Biochemist: The target is a thioesterase from Actinomycetota: MVLVRRKLRRVREEQDRAPGRGSRSATPGHLPQTDARLMTVFDIEVAKRFKDLDPYDHVSNATFLDYVMEARVRVYRALGMYDRGVVGQVVVRQEINYLRPIRFSIEPLMTRTWFSHIGTSSFTMETQLIDEGQLAADAKSVMVCFDKVSSSSRPIPPEFRLLVEEHLEN

The starting nanobody, numbered sequentially along its chain, is: EVQLVESGGGVVQPGGSLRLSCVASRITDRLDFMAWYRQTPGNQRDWLATIINDWYLNYADSVKGRFTVSRDNAKNTVYLQMNSLRPEDTALYYCRDMINGYWGQGTLVTVSS

Here is the predicted structure of the unmutated complex.
């Protein structure tokens, strides 16, 4: 059954742009910092690009992992992790199930991302790619905090650990 | 509960070679980020080499050019090939899972005439 623990937020309804020309609010791939602190699941729109298509007008399988990476980076930004001295980390494992093709459309791809595990030096993020309301892929990415000078893993920095633990989805 | 098993240690003359193996006890465990260490009595474990998947290899200066780390994904095994062995290479050799921090039990290498 559903295992999501998050509080409802009303603050986000107030972030409409002024009525002007052209730009719609459908483009931002980040959440305001205050909103992100109350979430365990991050829903982020990712634009599809024409260069992502294979000759059959579907997004190539290789591009799915690029969308997963973009979603991950936007979660880091939404949590302010770059401002808190997040240091080098490497992706050591990625698993992905390709469930449906992703077709080109002007509608953005929806991504749903969460932290599913945290260890001493590693953490896992899971991402769903949702195209036109249907699950197209699910992925699991294992990251490790890595020190290039020592050629070793290192403990997750305490401030980063706290962020992941606050957003851990069991 | 991931356990690592080192093997291939033994007694060898100076200038000789040995190949050590590191296998995860469960066949489904992957060895994506592994390192080799060695330890002499009374000392801390010394780092020797690190391998991450197929894109990162690095060695301690003391073994560079003599030791080689490799992987065999079909056997879920990481190897340490040790050539031109010297008496100062005598030690207990460990592999380590750098994702989870697990150590093996070690395999003894003795280099003596």
């Amino acid at each position: 059954m559903v295992l999501v623990r998050r509080k409802l937020r009303r603050v986000r309804e107030e972030q409409d742009r002024a009525p002007g020309r052209g730009s719609r609010s459908a483009t931002p791939g980040h959440l305001p910092q205050t909103d992100a602190r109350l979430m365990t699941v991050f829903d982020i729109e990712v634009a599809k690009r024409f260069k992502d298509l294979d000759p059959y007008d579907h997004v190539s399988n290789a591009t799915f992992l690029d969308y997963v990476m973009e979603a991950r980076v936007r979660v880091y930004r939404a949590l302010g992790m770059y401002d808190r001295g997040v240091v080098g980390q490497v992706v050591v494992r990625q698993e992905i199930n390709y469930l449906r093709p992703i077709r080109f459309s002007i509608e953005p791809l929806m991504t749903r991302t969460w932290f599913s595990h945290i260890g001493t030096s590693s953490f896992t993020m899971e991402t769903q790619l949702i195209d036109e309301g249907q699950l197209a892929a699910d992925a699991k990415s294992v990251m490790v905090c890595f020190d290039k000078v020592s050629s070793s893993s290192r403990p997750i920095p305490p401030e980063f650990r706290l962020l992941v633990e606050e957003h851990l989805e069991n | 509960e991931v356990q690592l098993v080192e093997s291939g240690g033994g007694v060898v003359q100076p200038g000789g070679s040995l190949r050590l193996s590191c296998v995860a006890s469960r066949i489904t465990d992957r060895l994506d980020f592994m390192a080799w260490y060695r330890q002499t009595p009374g000392n801390q474990r010394d780092w020797l080499a690190t391998i991450i998947n197929d894109w990162y290899l690095n060695y301690a200066d003391s073994v560079k050019g003599r030791f080689t780390v490799s992987r065999d994904n079909a056997k879920n095994t990481v190897y340490l090939q040790m050539n031109s062995l010297r008496p100062e290479d005598t030690a207990l050799y460990y592999c380590r899972d750098m994702i989870n921090g697990y150590w093996g039990q070690g395999t003894l290498v003795t280099v003596s005439s």

Structural biologist: All the structures and outcomes here are computed predictions, plausible but unmeasured.

Biochemist: Is the nanobody mutant with R30Y, M98H and N100E predicted to be the better binder?

Structural biologist: Yes, predicted better, so all three are kept. In CDR3, H98 hydrogen-bonds to both the backbone and side chain of target S153, where methionine bonded only through its own backbone. E100 adds a hydrogen bond to target H117. In CDR1, Y30 lies against target R93 as arginine did, but without the like charge. Any of these could contribute.

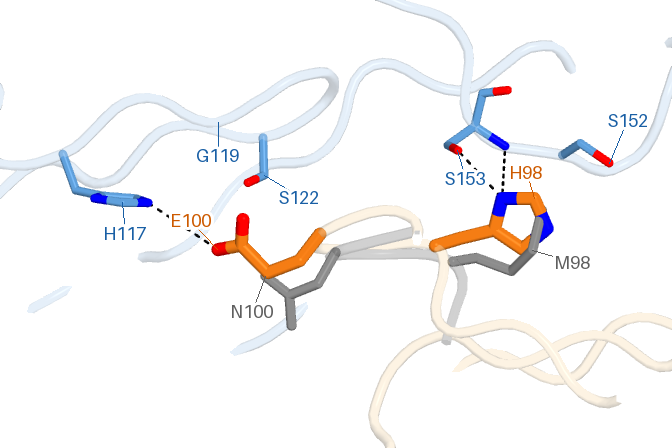
M98H and N100E near target H117, S152 and S153, with old side chains gray, new ones orange and target residues blue. Each close-up shows one of several predicted models, with close polar atoms joined by dashes; the text counts only contacts that most of the models share.

Biochemist: What's the verdict on I99R?

Structural biologist: Unfavourable, with weaker predicted binding. The backbone bond to target S122 survives, but the side chain shifts from target V92 to V142. Despite new polar contacts elsewhere, a charge probably sits poorly among these valines.

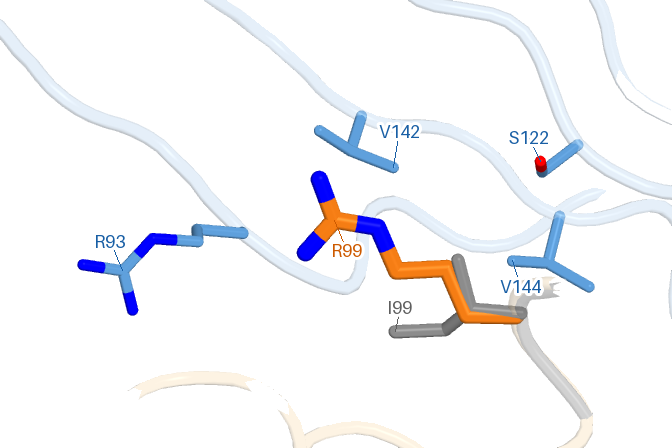
I99R near target S122, V142 and V144, with the old binder laid onto the new pose.

Biochemist: Is predicted binding worse or better with Y56L?

Structural biologist: Far worse, with no reliable placement on the target. In CDR2, Y56 rests against target F146 and S151 and hydrogen-bonds to that serine. Leucine presumably cannot replace the ring's broad, flat surface.

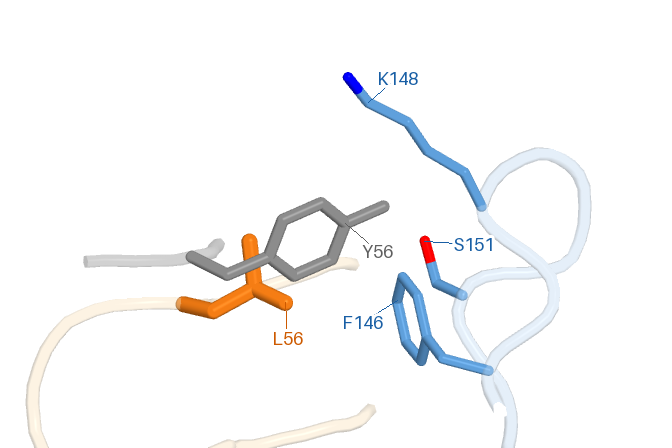
Y56L beside target F146, K148 and S151.

Biochemist: Is the M34V mutant predicted to bind better?

Structural biologist: Yes, predicted better, and it is carried forward. Neither residue makes lasting contact with the target, so the contacts don't explain the gain.

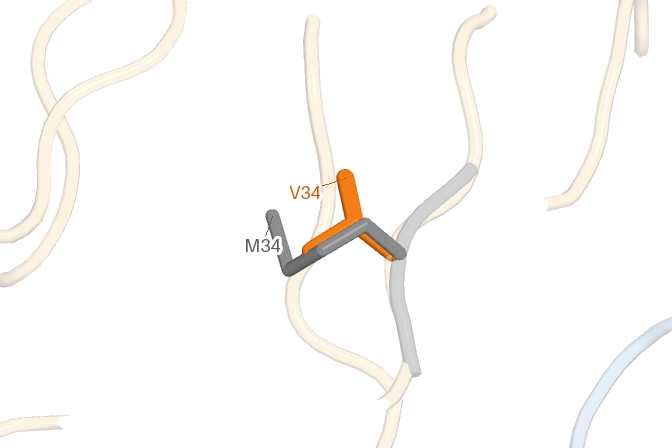
M34V, with no target residue close enough to draw.

Biochemist: What's the verdict on Y30D?

Structural biologist: Unfavourable: modelled binding weakens. Y30 has no stable contact in the current model, while aspartate forms salt bridges with target K7 and R93. Other contacts appear with target R9 and V11, but binder W55 loses target V90 and binder E100 loses target H117. The new attractions may draw the nanobody away from more useful ones.

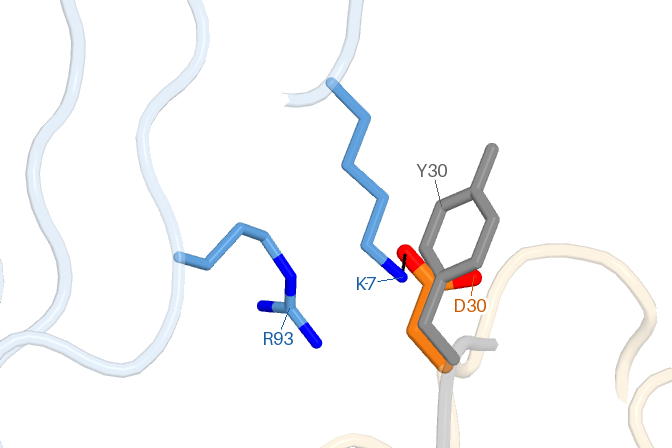
Y30D near target K7 and R93, with the old binder laid onto the new pose.

Biochemist: Is binding expected to be worse or better with I99V?

Structural biologist: Better, so it joins the best design so far. Valine gives up isoleucine's contact with target V92 but still meets V144 and keeps the backbone bond to S122. A smaller hydrophobic group may fit more comfortably against these strands.

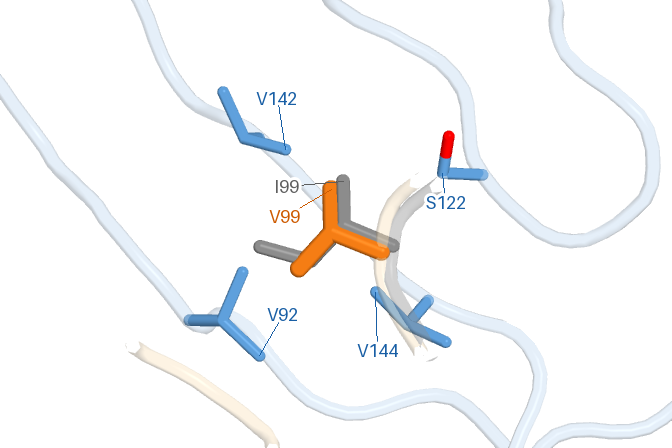
I99V among target V92, S122, V142 and V144.

Biochemist: Is N53R predicted to make a better binder?

Structural biologist: No, predicted comparable, and N53 stays. Both residues hydrogen-bond to the backbone of target V92. Arginine adds packing there but brings its charge near target R93, so the effects may cancel.

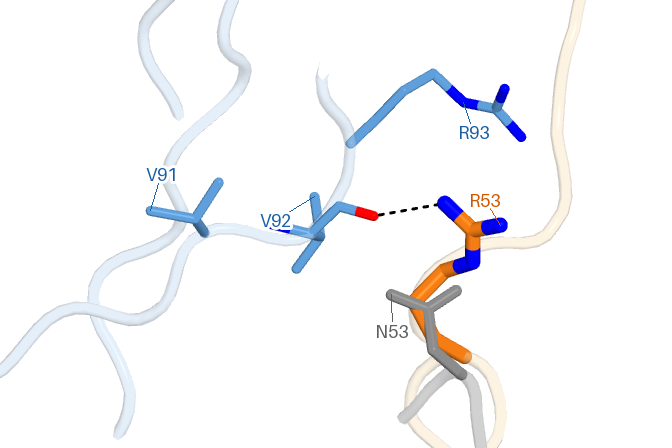
N53R beside target V91, V92 and R93.

Biochemist: What's the verdict on F33M with N53P?

Structural biologist: Unfavourable, with much weaker predicted binding. Methionine retains phenylalanine's contacts with target V92, V144, F146 and S152 but misses S153. Proline, which cannot donate a hydrogen bond, loses the link to target V92's backbone. Binder I52 also moves from target F146 to V92, and binder V99 leaves target V144. Neither substitution can be blamed alone.

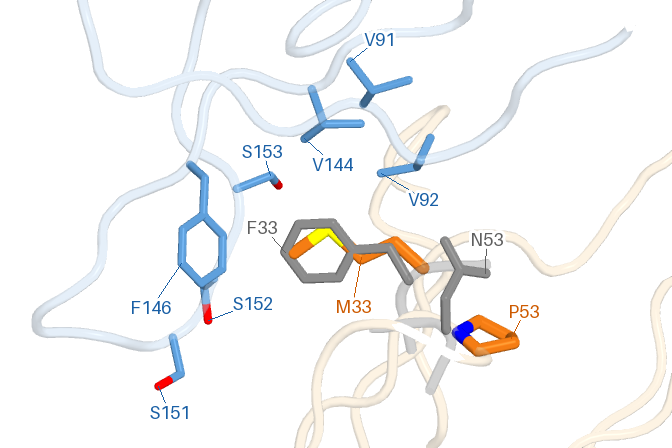
F33M and N53P with target V92, V144, F146 and S151 to S153.

Biochemist: Is modelled binding worse or better with Y30I?

Structural biologist: Worse. Isoleucine still touches target R93, but binder V99 loses target V144. A flat ring may suit the arginine better than a branched chain does.

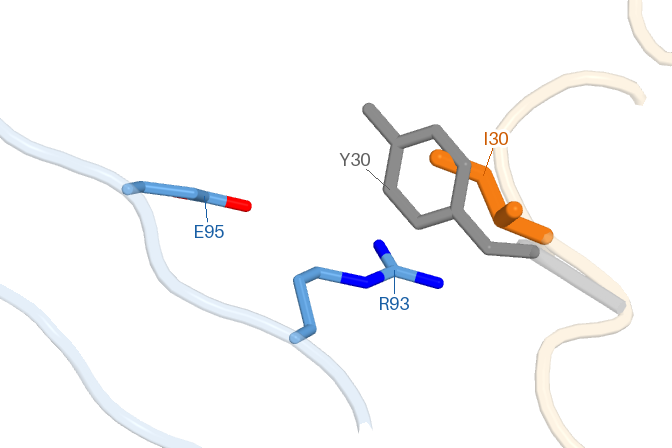
Y30I near target R93 and E95.

Biochemist: Is the mutant with T28D and Y56F predicted to bind better?

Structural biologist: No, predicted comparable, so the pair is not adopted. Position 28 has no persistent target contact either way. F56 loses the hydrogen bond to target S151 but still lies against it and F146. That suggests the ring matters more than the hydroxyl, though T28D could mask a cost.

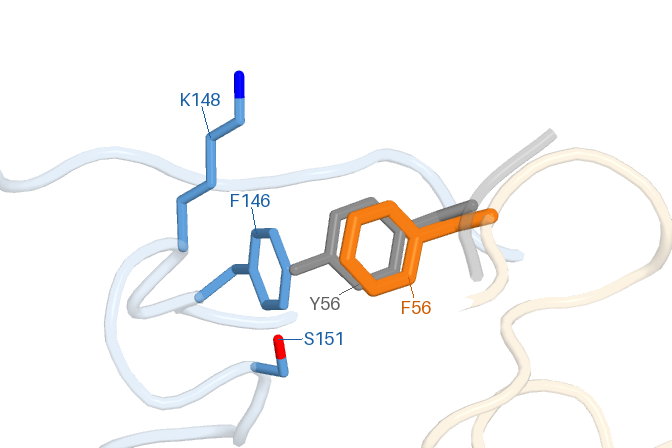
Y56F beside target F146, K148 and S151.

Biochemist: What's the verdict on N53R with Y56L?

Structural biologist: Unfavourable: predicted binding is far weaker, and the model finds no convincing complex. N53R alone is neutral and Y56L alone is very damaging, so losing the ring against target F146 and S151 is the likely cause.

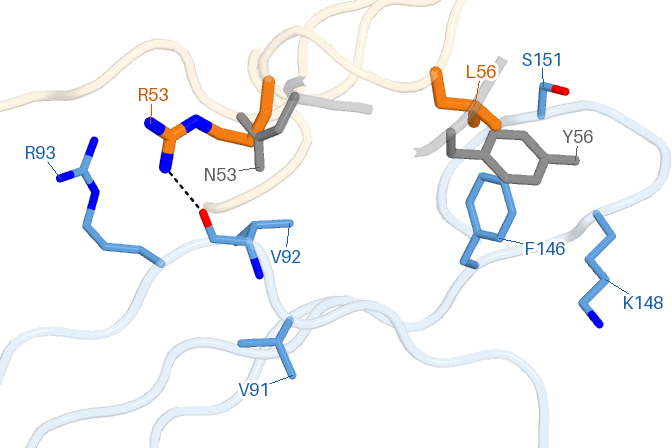
Y56L and N53R with target V92, R93, F146 and S151.

Biochemist: Is predicted binding worse or better with Y30R and E100D?

Structural biologist: Worse. R30 puts a positive charge back beside target R93. The shorter D100 loses the bond to target H117 and only grazes S122, while binder V99 parts from target V144. Repulsion and lost reach could both contribute.

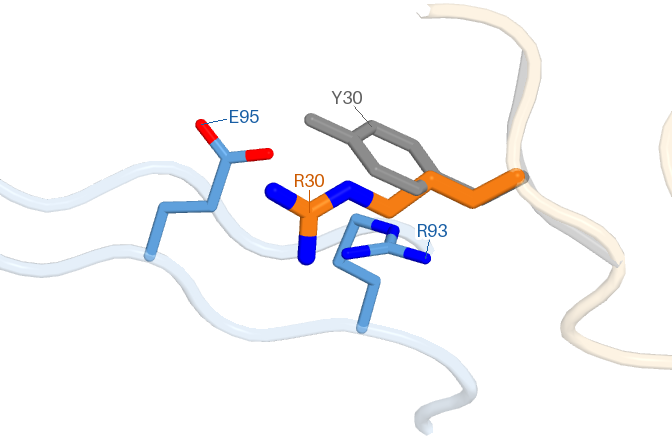
Y30R near target R93 and E95.

Biochemist: Are Y30W and T50H together predicted to improve binding?

Structural biologist: No, predicted far worse, with no trustworthy bound arrangement. The small T50 nestles against target S151 and bonds to its backbone, so histidine may crowd that spot. Tryptophan could also disturb the contact with target R93; this mutant cannot separate the two.

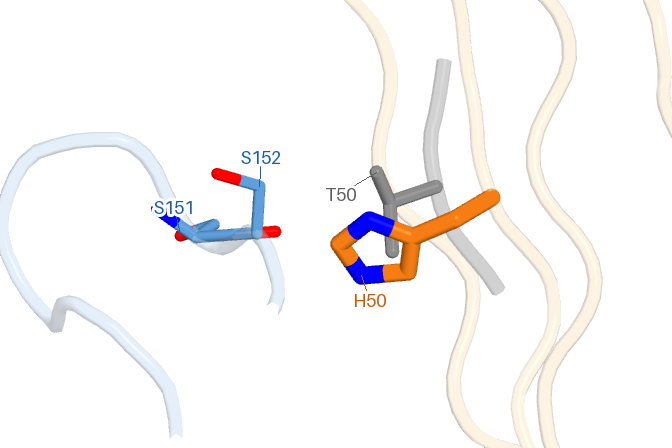
T50H beside target S151 and S152.

Biochemist: What's the verdict on T28D with D29Y?

Structural biologist: Favourable: predicted binding improves, and both are kept. Neither position steadily engages the target before or after, so the contacts offer no explanation. An effect on the shape of CDR1 is only a possibility.

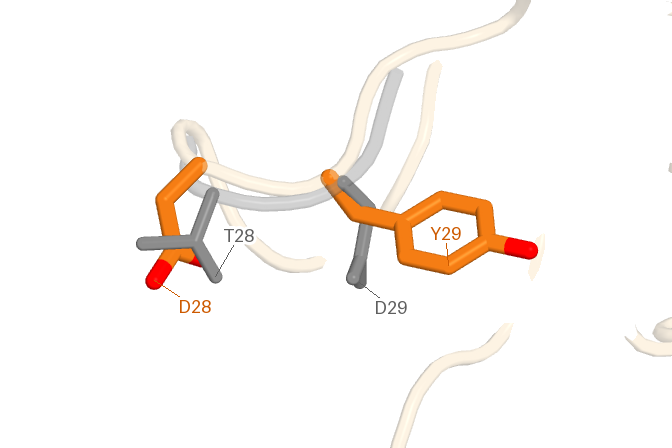
T28D and D29Y, with no target residue close enough to draw.

Biochemist: Is computed binding worse or better with W55F and E100N?

Structural biologist: Far worse. The smaller F55 leaves target V90 and merely brushes V91. N100 loses the bond to target H117 and scarcely reaches S122, and binder D32 no longer packs against target R93. Both new side chains may be too short, though their separate costs are unknown.

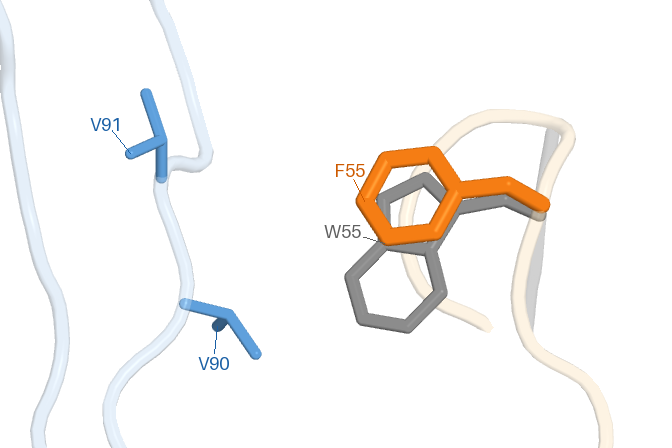
W55F beside target V90 and V91.

Biochemist: Is the H98Y mutant predicted to be the better binder?

Structural biologist: No, predicted far worse. Tyrosine still sits against target S152 and S153, but histidine's hydrogen bonding to S153 disappears. This site seems to need precisely placed polar atoms as well as a ring.

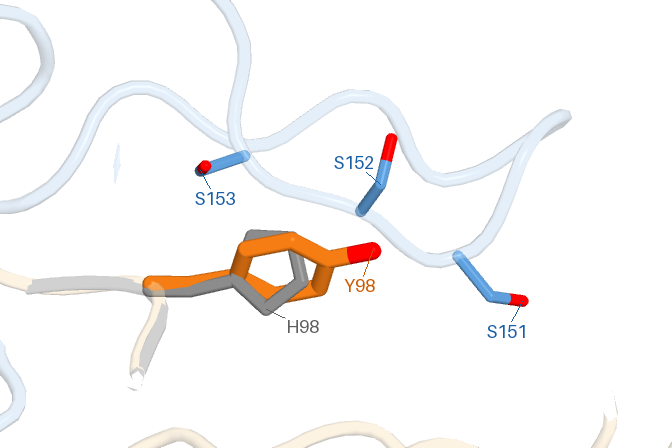
H98Y beside target S151, S152 and S153.

Biochemist: What's the verdict on Y30F, Y56L and E100K together?

Structural biologist: Unfavourable, with far weaker predicted binding and no dependable pose. Y56L could account for that, since it is so damaging alone. E100K reverses the charge facing target H117 and Y30F removes a hydroxyl from the ring by target R93, but their effects cannot be read here.

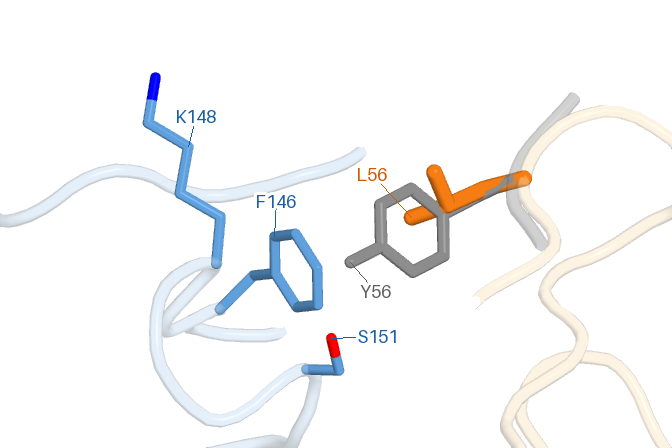
Y56L near target F146, K148 and S151, with the mutant laid onto the earlier design's pose.

Biochemist: Which design is best overall?

Structural biologist: The one carrying T28D, D29Y, R30Y, M34V, M98H, I99V and N100E. It is predicted to bind far better than the start, and its interface is modelled with confidence: EVQLVESGGGVVQPGGSLRLSCVASRIDYYLDFVAWYRQTPGNQRDWLATIINDWYLNYADSVKGRFTVSRDNAKNTVYLQMNSLRPEDTALYYCRDHVEGYWGQGTLVTVSS

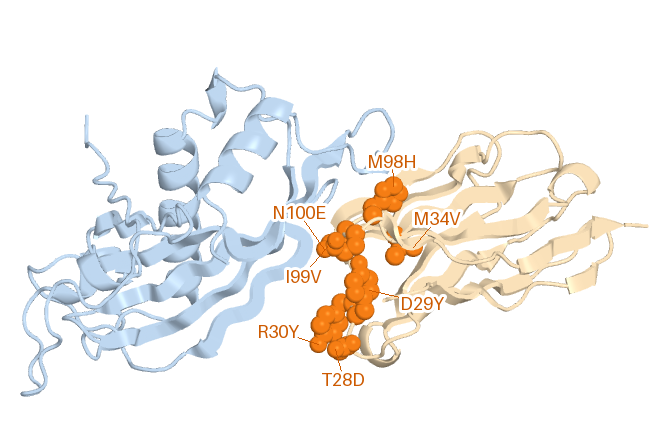
The final complex, with the target pale blue, the binder pale orange and side chains that differ from the start as orange spheres.

Biochemist: What does this target want from a binder?

Structural biologist: The predictions favour aromatic and hydrophobic cover for its strands. Binder F33 spans target V92, V144 and F146, while I52 and an aromatic ring at 56 meet target F146. Binder W55 covers target V90, and a compact valine at 99 meets target V144.

Around that patch, they favour well-placed hydrogen bonds. Binder T50 and N58 bond to target S151, which also rests against framework W47. Binder N53 bonds to the backbone of target V92, H98 to target S153, and E100 to target H117. Target R93 pairs with binder D32 and lies against position 30, where tyrosine fares best.

They argue against leucine at 56, arginine at 99, tyrosine at 98, and aspartate or isoleucine at 30. Less certainly, because those substitutions come in combinations, they discourage shortening 55 or 100, enlarging 50, or pairing methionine at 33 with proline at 53. Extra salt bridges need not improve predicted binding, while CDR1 substitutions outside the contact surface can.